Editing an antibody against a PIN domain protein

A leucine on one of the target's helices meets three light-chain residues of the starting antibody Fv. The target is a PIN domain-containing protein from the Patescibacteria group. All structures and outcomes here are computed predictions, untested by experiment.

Target: MRIFVDSDVVVSSFLSQLGAAHFLLSITSIQIFISSLSKKGLETVIKRLGIGSDMLTTLIKNNLEVAILSESLSEIKESFKQYVLDENDAHILAGAKAAKANFLITYNVKDFKIEKIKQDLGILALTPGNFLQYLRSIE

Starting antibody: VH: QVQLVQSGAEVKKPGSSVKVSCKASGYTITDDLIHWVRQAPGQGLEWIGVILPLYDKTAYNQKFKGRATITADKSTSTAYMELSSLRSEDTAVYYCARANFFSGYSGFALDVWGQGTLVTVSS VL: QIQLTQSPSSLSASVGDRVTITCSASSSVYYMYWYQQKPGKAPKAWIYKTSNLESGVPSRFSGSGSGTDYTLTISSLQPEDFATYYCQQVQYDIYTFGGGTKVEIK

Folding the sequences together gives this model.
């Protein structure tokens, strides 16, 4: 099972040990992805929040895989803008597709055209909590 | 639909303890974070702590660590907050409130609040 | 732990006025949350994740900000908006409320 997590999910996991994002990112039986572009954005955000850079490095080393995005930002926006309300979020779908993800995990489900993503890409968008609930339903 | 119903008002002497209950109806508390917040008369909101019953995890405002104990009984869908070594400055309305574990960050928006429990500490 | 300072502590305004309430954090936060409270009532969740209105909150309310500086704005004050407003942050499982801003009728 392959999931792609939005940067907001990774940040949330650092900000709370009581949240669904924290528990989701600690699961070792699934493959959890971020993109190379998301990784750069995360480095900037955690520095601004005063979170140690070693926390992100450790999380990536132990729990995450990085899907490389080689296309330009304009190519990504052109290919994926139809799936998002804000074209600046298009890279999230590009990352999910590059990771061959079954699921896109985000707290901002309303920012995505979920039915179109499911129909065109076969990707299911869920919150971290709803994904944990899904995993419990199939055990 | 979802409701948090708290135990009734209490009058306590200094040095004693109080235990306030918060019962969820319309669902089970295993799906939520349950917070405790107090408000002294004419004052602002003060966060006490939180429990995540699903994983039996707690966090406390450092001000109350050592005096406050937050627990939950999943079988009765009831959370509890016990405050010991009461002083007159502990006189306040005590609220329980929930955050939805599945739809947001931990301790994210407190979207359902109990009616409040007045605790009066006087000699 | 992160301290939140609300300004002003109280204000008097007339129906139709534009009202701005500020919340300043002692260090950078990712999101800000806002609550409305009327006398004798429990607080109500009002704005979540800085700028998102809770269900049933009128569109005259807005939230904005980033880093350490956040605002709640009422574009045209209505009689039902006279209340106390609290900001809140939730980072590191330690919840902090601002001191509140009481909005009163002039």
């Amino acid at each position: 099972m392959r999931i792609f997590v939005d940067s907001d999910v990774v940040v949330s996991s650092f900000l709370s040990q009581l949240g669904a994002a924290h528990f989701l990112l600690s699961i070792t039986s699934i493959q959890i992805f971020i993109s190379s572009l998301s990784k750069k954005g995360l480095e900037t955000v955690i520095k601004r929040l005063g979170i140690g850079s070693d926390m992100l490095t450790t999380l990536i080393k132990n729990n995450l895989e990085v899907a490389i995005l080689s296309e330009s930002l304009s190519e990504i926006k052109e290919s994926f803008k139809q799936y998002v309300l804000d074209e600046n979020d298009a890279h999230i779908l590009a990352g999910a597709k590059a990771a061959k993800a079954n699921f896109l995990i985000t707290y901002n489900v309303k920012d995505f055209k979920i039915e179109k993503i499911k129909q065109d890409l076969g990707i299911l968008a869920l919150t971290p909590g709803n994904f944990l609930q899904y995993l419990r339903s199939i055990e | 639909q979802v409701q948090l119903v708290q135990s009734g008002a209490e009058v306590k002497k200094p040095g004693s303890s109080v235990k306030v209950s918060c019962k969820a109806s319309g669902y089970t508390i295993t799906d939520d974070l349950i917070h405790w917040v107090r408000q002294a008369p004419g004052q602002g909101l003060e966060w006490i702590g939180v429990i995540l019953p699903l994983y039996d995890k707690t966090a406390y405002n450092q001000k109350f660590k050592g005096r406050a104990t937050i627990t939950a009984d999943k079988s009765t869908s009831t959370a509890y907050m016990e405050l010991s070594s009461l002083r007159s400055e502990d006189t306040a309305v005590y609220y329980c409130a929930r955050a939805n574990f599945f739809s947001g960050y931990s301790g994210f928006a407190l979207d359902v609040w109990g009616q409040g429990t007045l605790v009066t500490v006087s000699s | 732990q992160i301290q939140l300072t609300q300004s002003p502590s109280s204000l008097s305004a007339s129906v139709g006025d534009r009202v701005t309430i500020t919340c300043s954090a002692s260090s950078s936060v990712y999101y800000m949350y806002w609550y409305q409270q009327k006398p004798g009532k429990a607080p109500k969740a009002w704005i979540y994740k800085t700028s998102n209105l809770e269900s049933g909150v009128p569109s005259r309310f807005s939230g904005s900000g980033s880093g350490t500086d956040y605002t709640l704005t009422i574009s045209s004050l209505q009689p039902e908006d006279f209340a106390t407003y609290y900001c809140q942050q939730v980072q590191y499982d330690i919840y902090t409320f601002g001191g509140g801003t009481k909005v009163e009728i002039k």

That leucine is Leu15. Target residues carry no prefix, while antibody residues carry H: or L:, numbered sequentially along the heavy or light chain. Each step is compared with the baseline, the best design so far.

1. In CDR-H3, H:Ser103 has no steady target contact and H:Tyr105 rests against Tyr107. Would H:Ser103Ile + H:Tyr105Glu strengthen binding? Prediction: yes, and both edits enter the baseline. The isoleucine finds no steady partner, but the glutamate lies along Tyr107 through Lys110, hydrogen bonding to the backbone of Val109 and Lys110. A carboxylate suits backbone amides, which may explain the gain, though neither edit is tested alone.

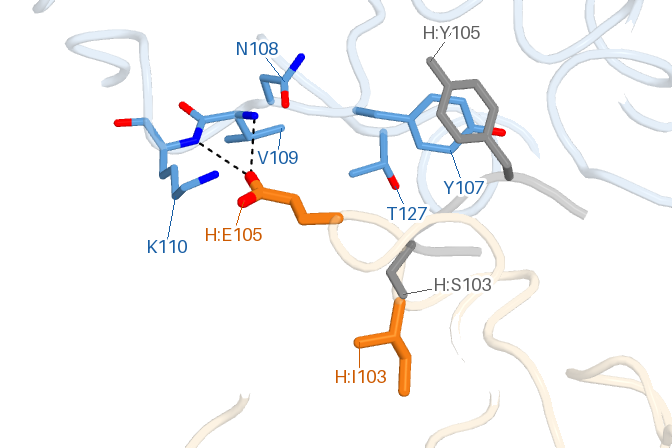
H:Ser103Ile + H:Tyr105Glu near Tyr107 through Lys110, with the old binder overlaid on the new pose, old side chains gray, new ones orange and target residues blue. Dashes in these pictures mark polar contacts in a single prediction; the text follows the consensus of the predictions, so the two can differ.

2. H:Tyr55 in CDR-H2 leans on Phe23. Does H:Tyr55Ile raise, lower or preserve binding? Prediction: it roughly preserves it, and the baseline stays. Both this position and H:Lys57 lose touch with Phe23, suggesting that these contacts contribute little.

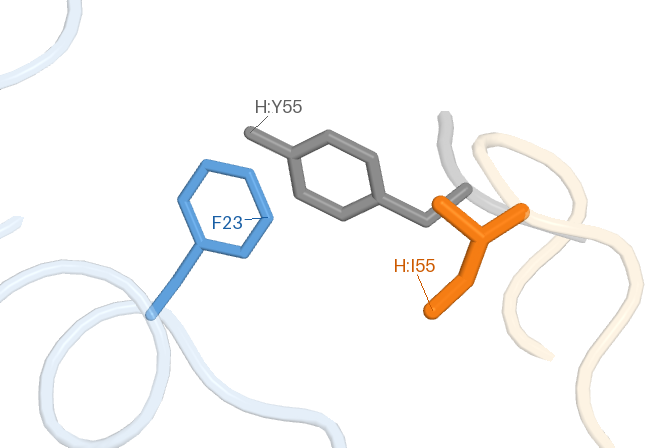
H:Tyr55Ile beside Phe23.

3. H:Gly107 in CDR-H3 makes no lasting contact. What does H:Gly107Leu do to target engagement? Prediction: probably strengthens it, so the edit is kept. Leucine reaches Ser12 and the target's Tyr107, plausibly filling space that glycine leaves empty.

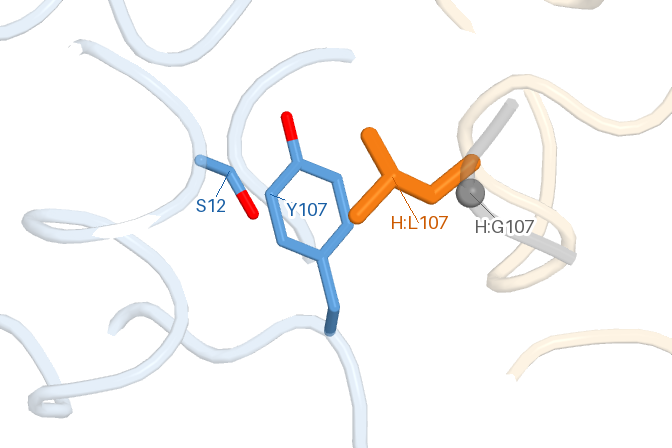
H:Gly107Leu with Ser12 and Tyr107.

4. H:Glu105 holds the stretch from Tyr107 to Lys110, while L:Gln91 in CDR-L3 touches Leu15 and hydrogen bonds to the Leu49 backbone. Good or bad for binding: H:Glu105Tyr + L:Gln91Asn? Prediction: neither, and the baseline stands. Tyrosine only grazes Tyr107, and asparagine hardly reaches Leu15. The contacts do not explain this tolerance, which cautions against crediting glutamate alone for step 1.

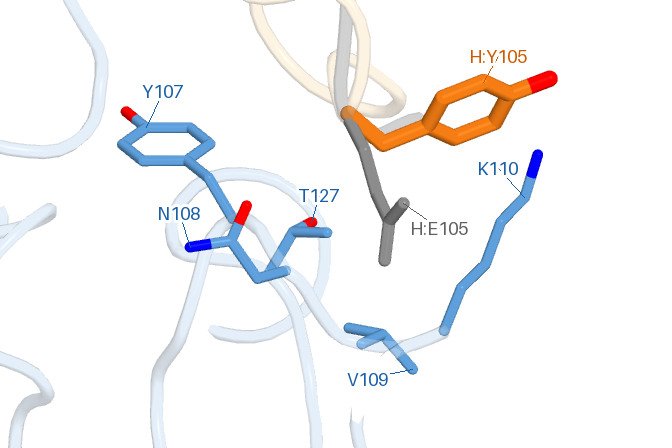
H:Glu105Tyr beside Tyr107 through Lys110.

5. L:Asp93 in CDR-L3 contacts Leu15 through Leu18, and H:Glu105 retains its backbone bonds. Is H:Glu105Leu + L:Asp93Glu at least as good as the baseline? Prediction: no, it falls short. Leucine forfeits those bonds and merely brushes Tyr107 and Thr127. L:Glu93 keeps the aspartate's hydrogen bonds but loses Leu18. Either edit could be responsible.

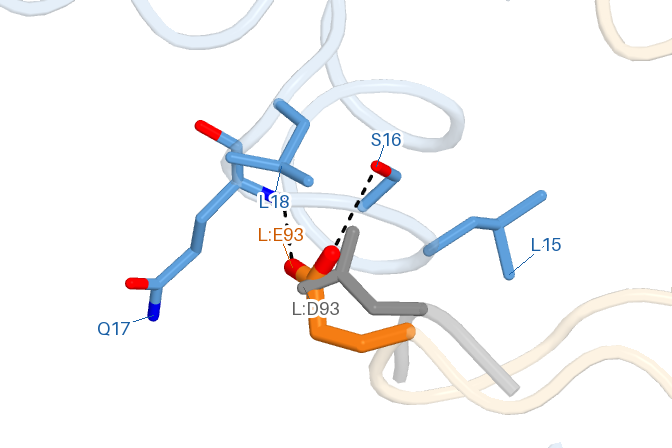
L:Asp93Glu alongside Leu15 through Leu18.

6. H:Leu52 in CDR-H2 sits against Leu18 and Phe23. Does H:Leu52Asn affect binding? Prediction: it doesn't appear to, and the edit is not kept. Asparagine still touches Leu18 and adds a hydrogen bond to its backbone, perhaps offsetting the loss of Phe23. L:Tyr30 also loses contact with Asp8.

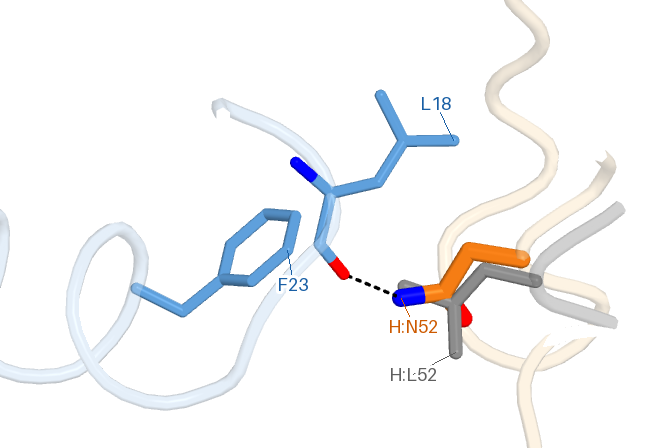
H:Leu52Asn with Leu18 and Phe23.

7. L:Tyr30 in CDR-L1 lies among Asp8, Val11, Leu15, Val45 and Leu49. If the antibody carried L:Tyr30Ile, would binding get stronger? Prediction: no, it would weaken greatly. Isoleucine retains only Val11 and Leu49, and L:Lys49 loses its hydrogen bond to the Tyr107 backbone. The shorter, branched side chain probably cannot span this largely hydrophobic patch.

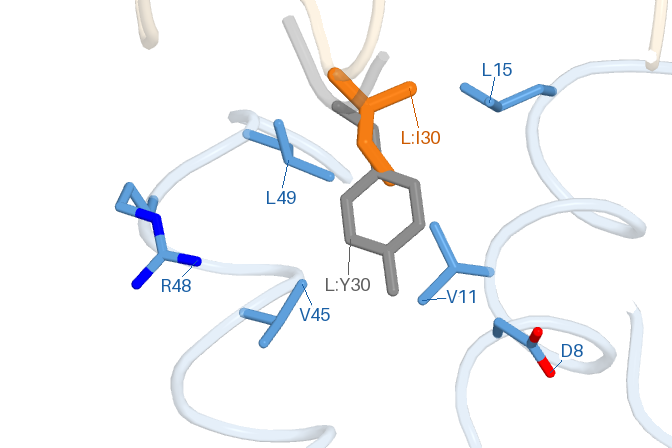
L:Tyr30Ile among Asp8, Val11, Leu15, Val45 and Leu49.

8. H:Leu107 touches Ser12 and Tyr107. Does H:Leu107Arg raise, lower or preserve binding? Prediction: it lowers it. Arginine keeps Tyr107 but loses Ser12, and H:Glu105 slips off Asn108. A long, charged side chain seems to fit here less well than a compact, nonpolar one.

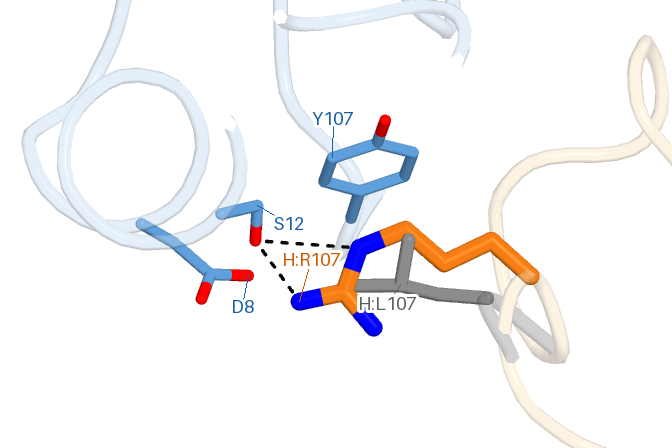
H:Leu107Arg near Asp8, Ser12 and Tyr107.

9. H:Gly104 in CDR-H3 skims Thr127, while H:Leu107 remains against Ser12 and Tyr107. What follows from H:Gly104Asn + H:Leu107Trp? Prediction: probably weaker engagement. Yet asparagine hydrogen bonds to Thr127, and tryptophan bonds to Ser12 and reaches Leu15. Although other contacts also form, H:Phe102 loses its backbone hydrogen bond with Asn130. Added bulk from either edit may displace the loop.

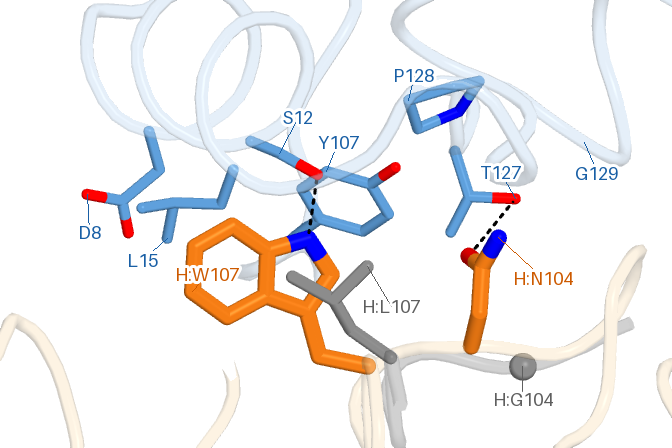
H:Gly104Asn + H:Leu107Trp with Ser12, Leu15, Tyr107 and Thr127.

10. L:Val90 in CDR-L3 scarcely meets Leu15. Good or bad for binding: L:Val90Gln? Prediction: bad. Glutamine makes only glancing contact with Leu15 and Ser16. Other light-chain residues gain contacts, but H:Glu105 loses its hold on Tyr107, Asn108 and the Val109 backbone, so the cost may be indirect.

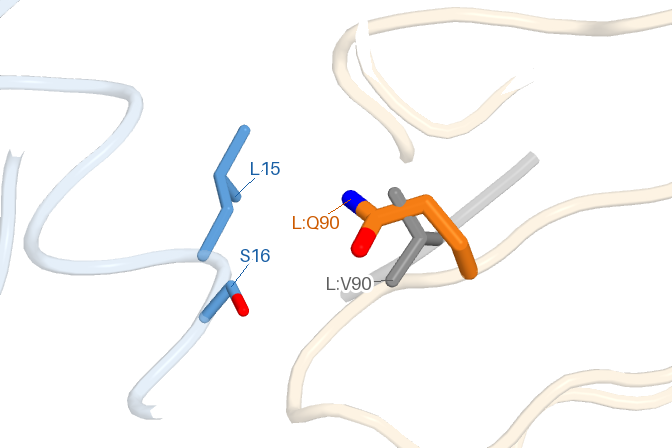
L:Val90Gln near Leu15 and Ser16.

11. H:Leu52 meets Leu18 and Phe23, and L:Tyr30 covers the patch around Val11 and Val45. Does H:Leu52Asn + L:Tyr30Leu clear the bar set by the baseline? Prediction: no, it falls far short. Asparagine again bonds to the Leu18 backbone, while leucine keeps Val11, Leu15 and Leu49 but misses Asp8 and Val45. Since H:Leu52Asn alone changes little, losing the tyrosine is the likelier cause.

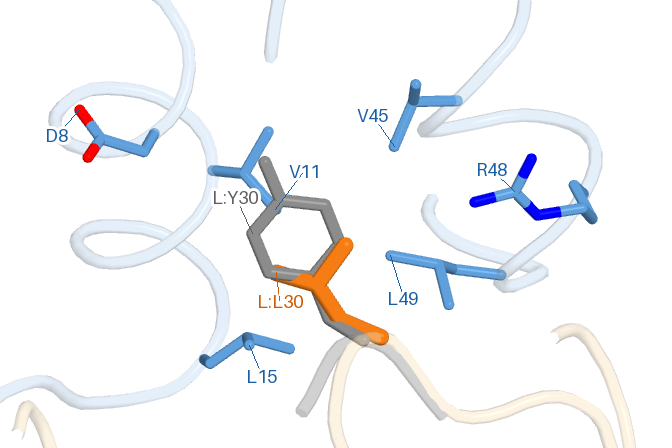
L:Tyr30Leu amid Val11, Leu15, Val45 and Leu49.

12. L:Tyr30 touches acidic Asp8 as well as its hydrophobic neighbours. Does L:Tyr30Lys affect binding? Prediction: it seems to, and binding weakens. Lysine loses Asp8 and Val45 and brings its positive charge close to Arg48, while L:Asn52 loses its hydrogen bond to Lys110. Poorer packing and repulsion may both contribute.

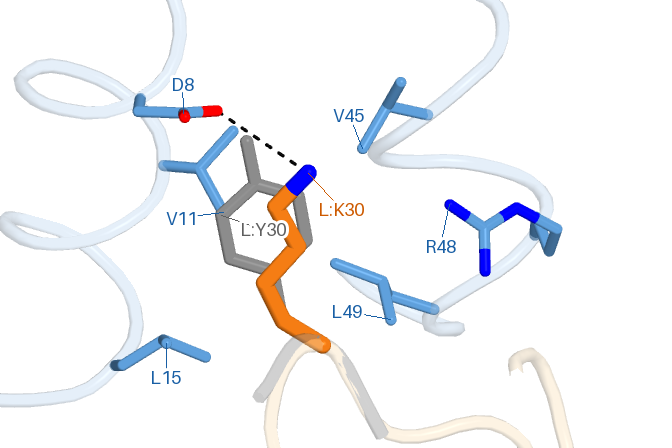
L:Tyr30Lys with Asp8, Val45, Arg48 and neighbouring residues.

13. L:Tyr30 still spans the surface between Asp8 and Val45. Would L:Tyr30Arg make binding stronger? Prediction: no, much weaker. Arginine forms a salt bridge with Asp8 and keeps Val11, Leu15 and Leu49, but misses Val45, and L:Asn52 again releases Lys110. Charge pairing apparently cannot replace the ring's fit.

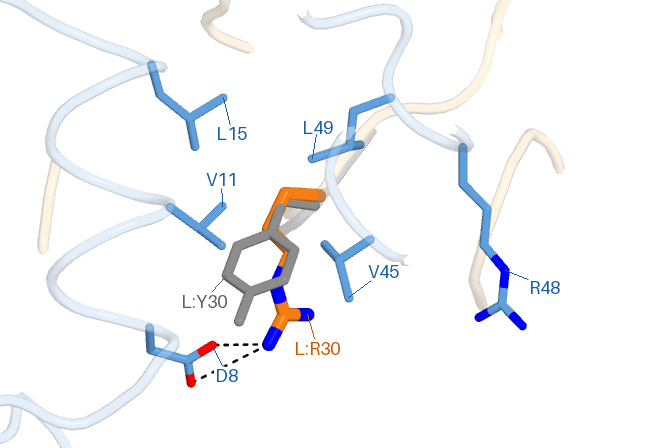
L:Tyr30Arg among Asp8, Val11, Leu15, Val45 and Leu49.

14. L:Gln91 rests on Leu15 and bonds to the Leu49 backbone. Does L:Gln91Arg raise, lower or preserve binding? Prediction: it raises it, and the edit joins the baseline. Arginine gives up Leu15 but hydrogen bonds to the backbone of both Leu49 and Gly50. A helix ends here, and its free carbonyls probably suit a long, positively charged donor.

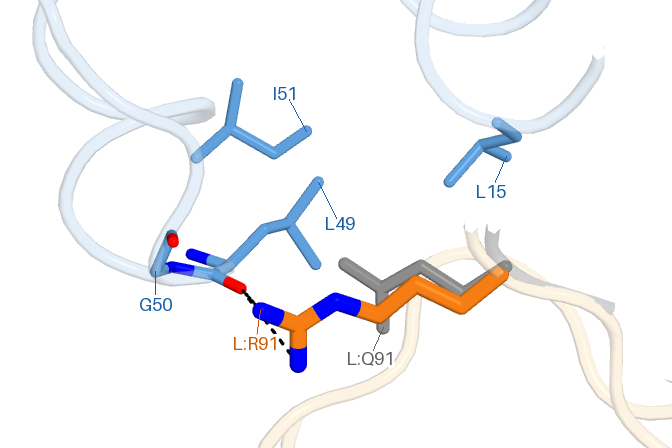
L:Gln91Arg with Leu15, Leu49, Gly50 and Ile51.

The best design carries H:Ser103Ile + H:Tyr105Glu + H:Gly107Leu + L:Gln91Arg. It is predicted to bind far better than the start, with a confidently modelled interface.

Final antibody: VH: QVQLVQSGAEVKKPGSSVKVSCKASGYTITDDLIHWVRQAPGQGLEWIGVILPLYDKTAYNQKFKGRATITADKSTSTAYMELSSLRSEDTAVYYCARANFFIGESLFALDVWGQGTLVTVSS VL: QIQLTQSPSSLSASVGDRVTITCSASSSVYYMYWYQQKPGKAPKAWIYKTSNLESGVPSRFSGSGSGTDYTLTISSLQPEDFATYYCQQVRYDIYTFGGGTKVEIK

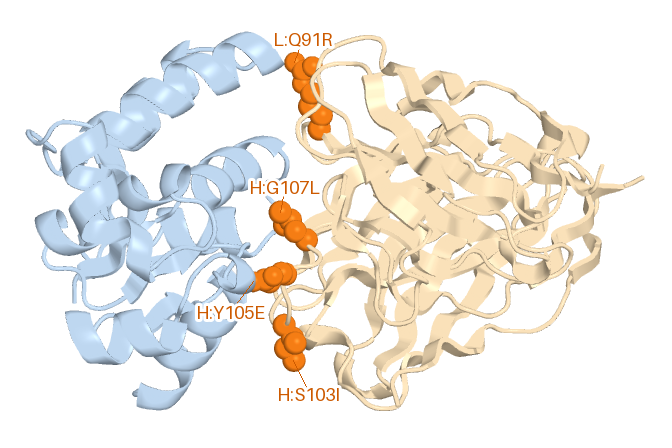
The whole final complex, with the target pale blue, the antibody pale orange and side chains that differ from the start as orange spheres.

What does this target want from a binder? The predictions most clearly favor L:Tyr30 across Val11, Leu15, Val45 and Leu49, since every replacement tried loses Val45 and fares worse. They also favor a medium-sized hydrophobic residue at H:107 and arginine at L:91. H:Ile103 and H:Glu105 help as a pair, with their shares unresolved. Around these positions, H:Phe101 and H:Phe102 supply aromatic packing and L:Asp93 hydrogen bonds along Leu15 through Leu18, though none is tested alone. H:52 and H:55 tolerate the edits tried.

The predictions argue against aliphatic or positive replacements at L:30, arginine at H:107, glutamine at L:90, enlarging H:104 and H:107 together, and pairing H:Leu105 with L:Glu93. They reward a new hydrogen bond or salt bridge only in some settings, so weigh each against the contacts it displaces.